Researcher: The target is gluconate 5-dehydrogenase from Pseudomonadota, possibly just one domain of it. The site is a strand and the helices beside it.

Target sequence: MAPRNRGKIVSIGSVMSKLGRPTIVPYTATKGAVALMTQGLAAELGKHNIQVNAIGPGYIVTELNKALIADETFSNWVKSRTPAGRWGETSELIGAAIFLSSEASDYVSGHLLMVDGGLTSVV

Starting minibinder: SSREERKEAIVARIMEAFGLSEEEARELAEEMIEAAEEGRLGVRIPVDDEEDERELLANFIEILDADFPVLQFHFYDEGGKRYVSVSIPMPLD

Predicted starting complex, target first:
Amino acid sequence: MAPRNRGKIVSIGSVMSKLGRPTIVPYTATKGAVALMTQGLAAELGKHNIQVNAIGPGYIVTELNKALIADETFSNWVKSRTPAGRWGETSELIGAAIFLSSEASDYVSGHLLMVDGGLTSVV
Amino acid sequence: SSREERKEAIVARIMEAFGLSEEEARELAEEMIEAAEEGRLGVRIPVDDEEDERELLANFIEILDADFPVLQFHFYDEGGKRYVSVSIPMPLD
């Protein structure tokens, strides 16, 4: 990666890079580390014209989340907590990844870009 | 789960997603893990255009994020070509 004329590093964080909830403390700690590692790498690699960012997905429909999606109580909570009123789709993360990997984001670095239907921006 | 169990999970997901033989998927998985442990870039995959990049990202995000919460994509140009390297930093022990 370094030393190149340019480069992009994109990591996958989570809304749990900023928030916590019961029973997932190790997951939250890992995703928090991704957010801070993104900032540290951005600080170190900027002089090499390398931007370092992360995507923070909200509640996304995946095979892993199948049981949670089927849990009506949990799924209703997700929908009520999320301004978009729904779970997201994996395809809805791709635009952020393309943006953060392209020249369009040359002045964006150290950022955790939430793709979460508004979840982390409201009370 | 043990290091070996996590490696087998990666192999299985790669076989399913990319239609690779067990041997091919194992080679890819081992390189991705080894590179992360050594602090170097993982397998570099050439991408010819934006649609290839979209498909590759979709496959890796959907398959790997659920099992491996730290997933990094490194994008760079080298020799006139665009590449993506994927790293799966696994916790040691």

How do they meet?

Modeller: The binder's second strand pairs with the target strand from K8 to I12, while its third helix rests against target I94 and I98. All structures here are computed, and each change in binding reflects how a prediction model rates the interface, not a measurement.

Researcher: What does D65P do in the binder's third helix?

Modeller: Computed binding goes up. D65 forms a salt bridge with target K31, whereas proline only grazes target K18 and L64. Binder P69 trades its contacts with target T30 and K31 for a backbone hydrogen bond with S14, and binder E62 bonds to target T90. Proline's restricted backbone may favor this arrangement. This becomes the running best.

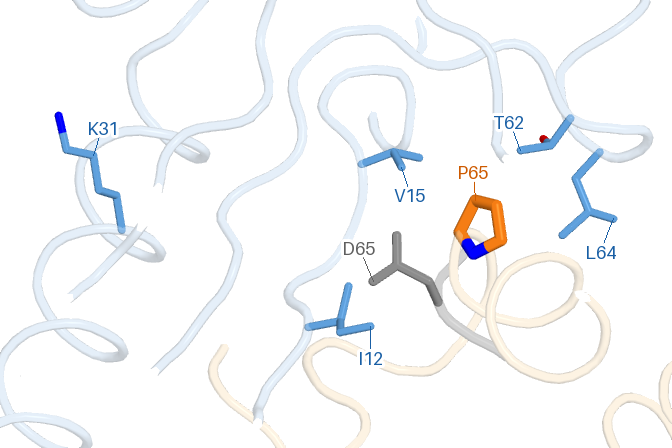
D65P near target K31, T62 and L64, with the old side chain gray, the new one orange and target residues blue. The close-ups each come from a single predicted structure, whose polar contacts are dashed; only those that persist from model to model count as bonds in the text.

Researcher: And P69L/H74R, in the loop and the following strand?

Modeller: The variant is predicted to bind worse and is dropped. P69 bonds to target S14 and H74 lies against target I9, but the variant cannot be placed reliably, and neither replacement can be singled out.

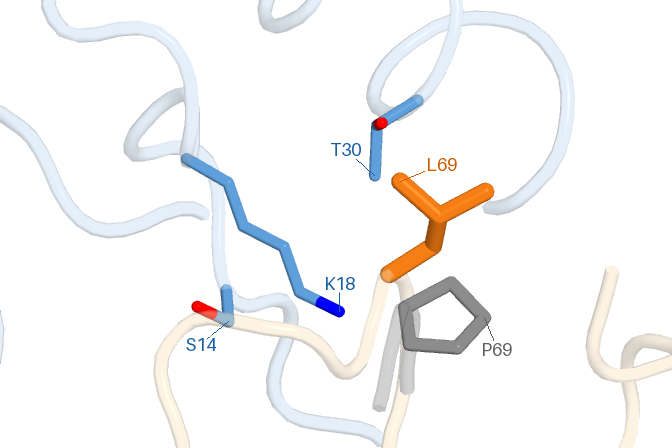
P69L with target S14, K18 and T30.

Researcher: H74R alone?

Modeller: Computed binding is about level, so histidine stays. Arginine only brushes target K8, I9 and I50, suggesting that histidine's contact with I9 contributes little.

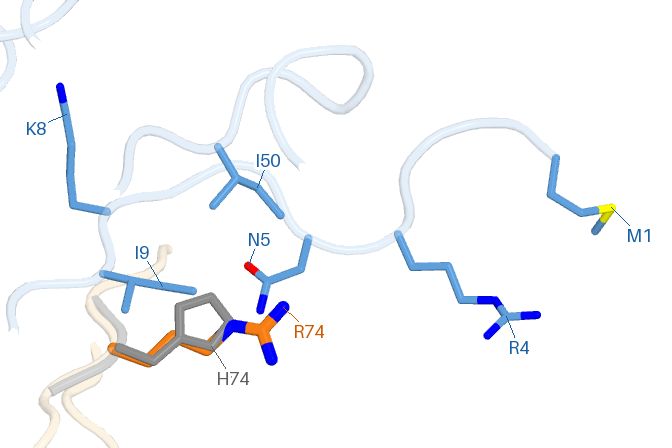
H74R beside target K8, I9 and I50.

Researcher: What about R13E in the first helix?

Modeller: Computed binding goes down, and arginine is retained. R13 leans on target L64, perhaps through its long hydrocarbon stem. With the shorter, oppositely charged glutamate, the pose is uncertain.

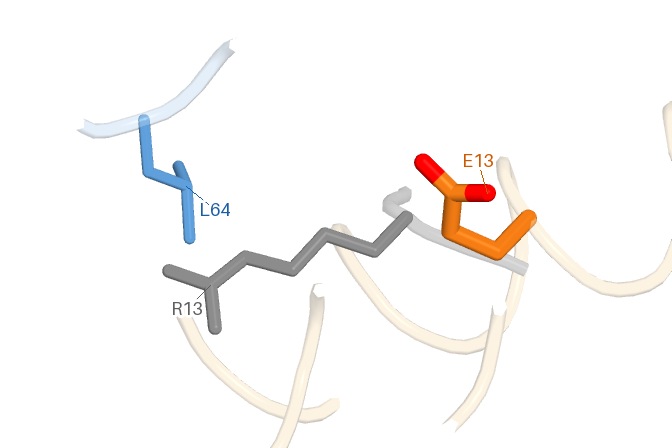
R13E near target L64, with the variant laid onto the earlier pose.

Researcher: How does H74Y fare?

Modeller: It is predicted to bind better and joins the running best. Tyrosine keeps the contact with target I9 and adds G7. Its larger ring plausibly covers more of the strand, including the surface left open by glycine.

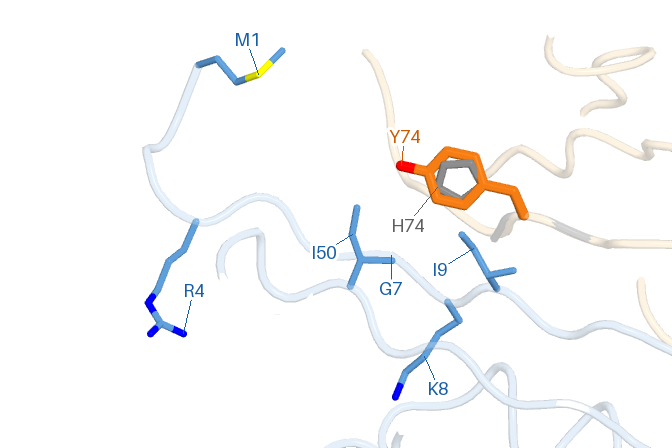
H74Y with target G7, K8 and I9.

Researcher: A66M, in the third helix?

Modeller: Computed binding goes down sharply, so alanine stays. A66 just skims target S14 and S17. Methionine may be too bulky there, though no dependable pose confirms that.

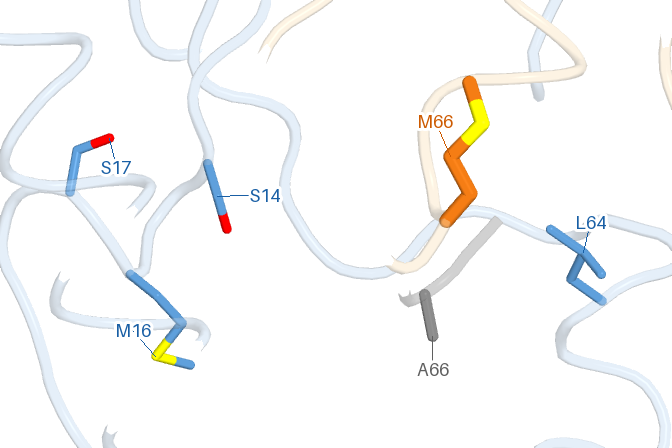
A66M near target S14, M16 and S17.

Researcher: What happens with P69L on its own?

Modeller: It is predicted to bind much worse and is set aside. The backbone bond with target S14 disappears, and leucine merely grazes target K31. The binder shifts, gaining a V70 contact with target V34 but pulling I61 and F73 off target I12. Proline may be holding this version of the loop in shape.

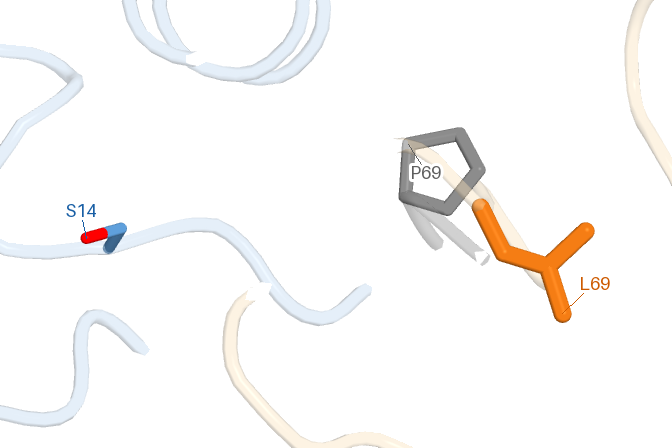
P69L beside target S14.

Researcher: And F68E/P69L?

Modeller: Computed binding goes up, and both replacements enter the running best. Residue 68 hardly reaches target S14 before or after, while L69 lightly touches target I12, G13 and S14 in place of proline's backbone bond. These contacts don't explain the gain. F68E evidently changes how leucine is tolerated, but its effect alone is unknown.

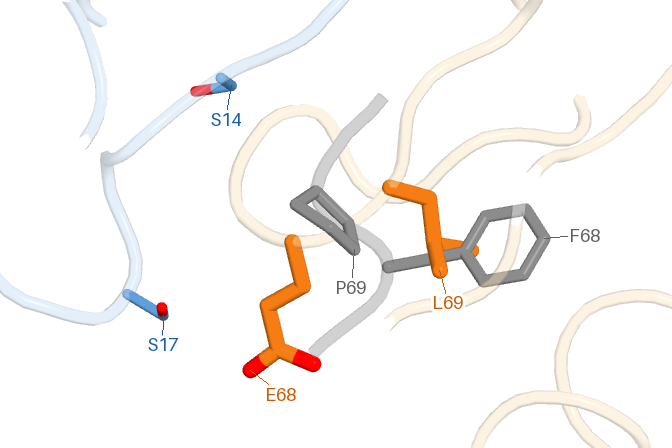
F68E/P69L with target S14 and S17.

Researcher: What about G39F/F75Y?

Modeller: That variant is predicted to bind far worse, and neither replacement is kept. Loop residue G39 has no lasting target contact, while F75 pairs with target K8 through its backbone and rests on K8 and S101. No reliable pose emerges. Losing glycine's flexibility or adding a hydroxyl at the interface could be responsible.

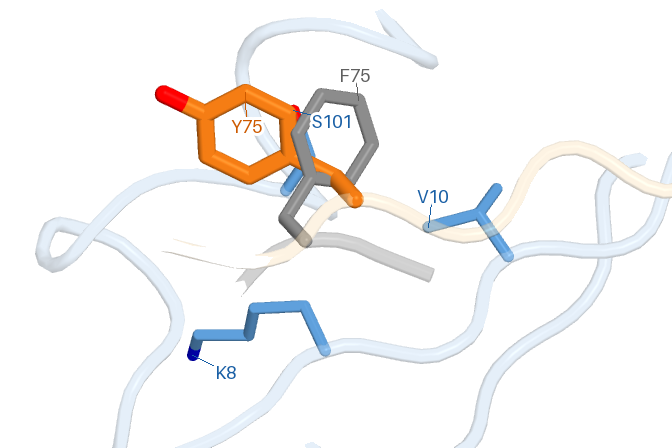
F75Y with target K8, V10 and S101.

Researcher: D77E, further along the strand?

Modeller: Computed binding goes down, so aspartate remains. Its backbone hydrogen bond with target R4 gives way to a glancing contact with R6. Binder V70 and P89 gain contacts with target V34 and M37, but E50 and L57 leave target I98, and R82 loses its bond to target S101. The extra length may disturb the fit despite the unchanged charge.

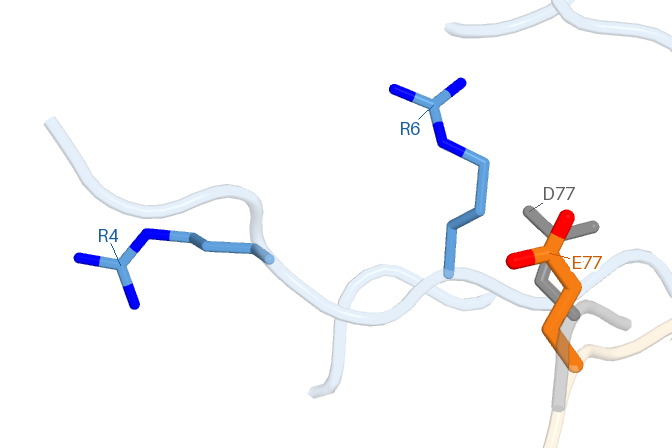
D77E near target R4 and R6.

Researcher: And E53D in the third helix?

Modeller: Computed binding goes down a long way, and glutamate stays. E53 lies against target I98 and hydrogen bonds to S101; aspartate, a carbon shorter, holds neither, probably for lack of reach. The binder moves, gaining contacts with target V34 and M37 but losing others with I98, along with L71's backbone bond to target I12.

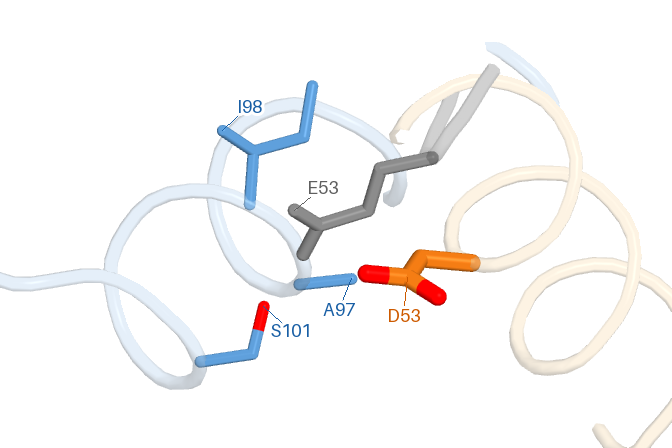
E53D with target A97, I98 and S101.

Researcher: What does D67A do in the loop?

Modeller: The variant is predicted to bind better and becomes the running best. Aspartate only brushes target S14, V15 and S17, and alanine makes no consistent contact. Binder E62 switches from target T90 to T62 and E63, bonding to the E63 backbone, while contacts with target I98 and K8 thin out. Removing a poorly partnered charge may let this region settle.

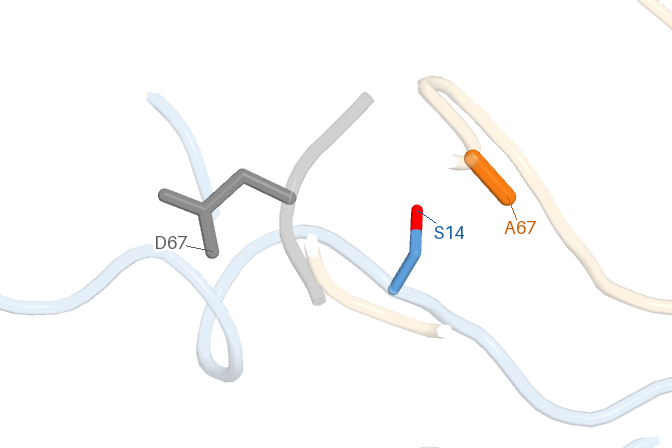
D67A near target S14, with the old binder laid onto the new pose.

Researcher: How does R13E fare on this background?

Modeller: It is predicted to bind much worse, so arginine stays again. Glutamate fails to hold target L64, although binder A66 picks up that contact. Binder E62 returns to target T90, and E50 and L57 slip off target I98 and I94. Arginine's reach or charge seems to help position the binder.

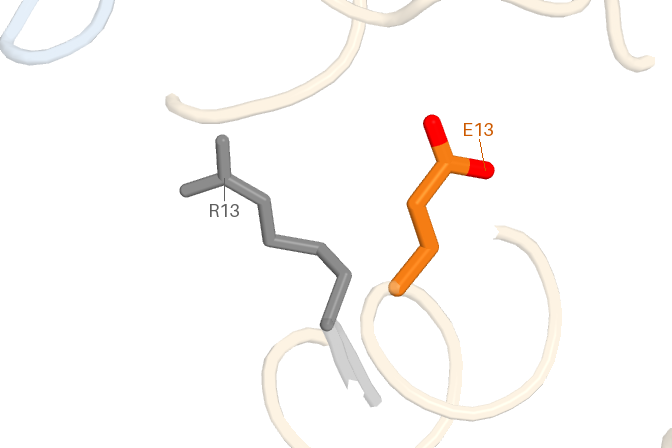
R13E, with the old binder laid onto the new pose and no target residue close enough to draw.

Researcher: Y74R?

Modeller: Computed binding goes down, and tyrosine is kept. Arginine touches target I9 but gives up G7, and contacts with target I94 and E63 are traded for ones with I98 and K8. Since arginine and histidine fare alike, tyrosine's broad ring probably supplies the advantage.

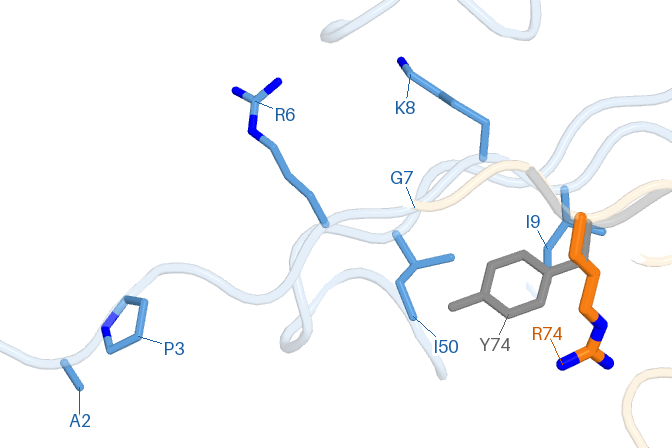
Y74R with target G7, K8 and I9.

Researcher: What about L64P in the binder's third helix?

Modeller: Computed binding goes down steeply, so leucine remains. It nestles against target I12, whereas proline only skims target S14 and L64. Contacts with target I94 and E63 also go. Proline likely both removes hydrophobic packing and distorts the helix.

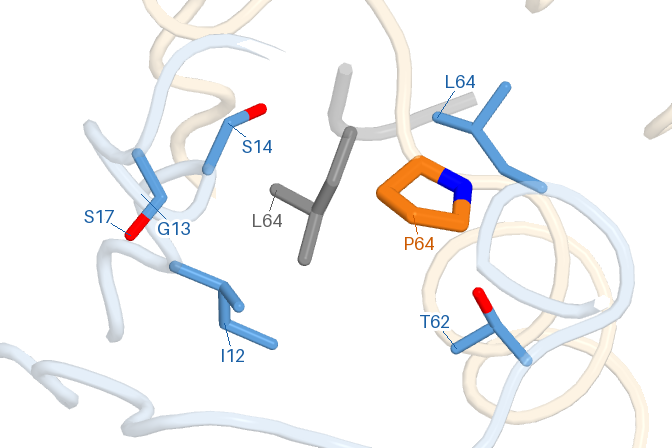
L64P near target I12, S14 and L64.

Researcher: And L64K?

Modeller: This is predicted to bind far worse and is discarded, with no trustworthy pose. Lysine generally suits helices, so its charge is probably a poor substitute for leucine against target I12.

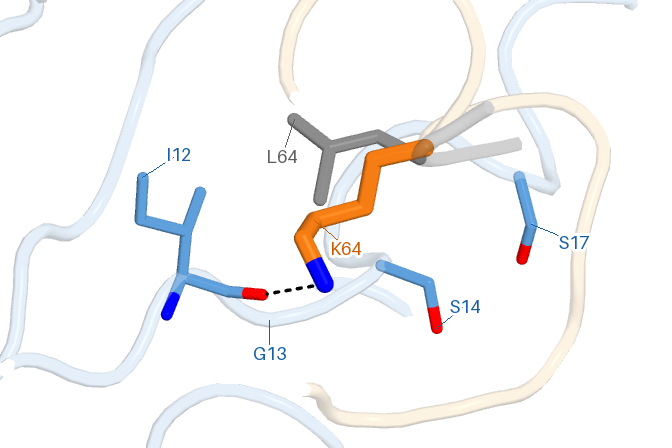
L64K with target I12, G13 and S14.

Researcher: Which design is best overall?

Modeller: The one carrying D65P/D67A/F68E/P69L/H74Y. It is predicted to bind far better than the start, with a confidently modelled interface.

Final sequence: SSREERKEAIVARIMEAFGLSEEEARELAEEMIEAAEEGRLGVRIPVDDEEDERELLANFIEILPAAELVLQFYFYDEGGKRYVSVSIPMPLD

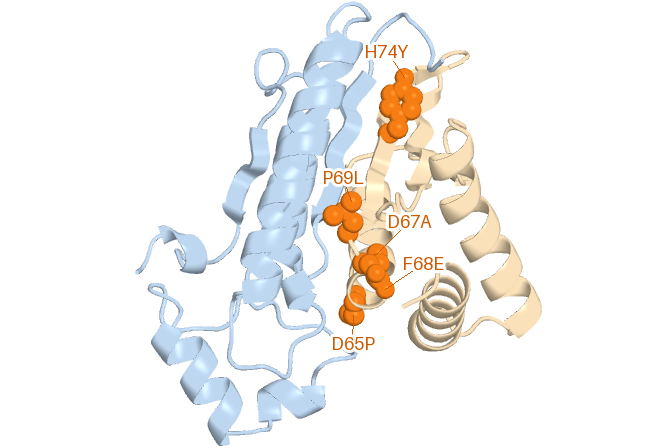
The final complex, with the target pale blue, the binder pale orange and changed side chains as orange spheres.

Researcher: What does this target want from a binder?

Modeller: The predictions favor backbone pairing of binder L69, L71, F73 and F75 with target S14, I12, V10 and K8, plus a broad aromatic at binder 74 over target G7 and I9. They favor hydrophobic helix residues, with L64 on target I12, L57 on I94 and I61 on L93. Long side chains suit binder 53, where glutamate reaches target S101, and 13, where arginine meets target L64. Around the binder's loop, they favor proline at 65, alanines at 66 and 67, and leucine at 69 when paired with E68. They disfavor charge or proline at 64, bulk at 66, a shorter acid at 53, and glutamate at 13 or 77.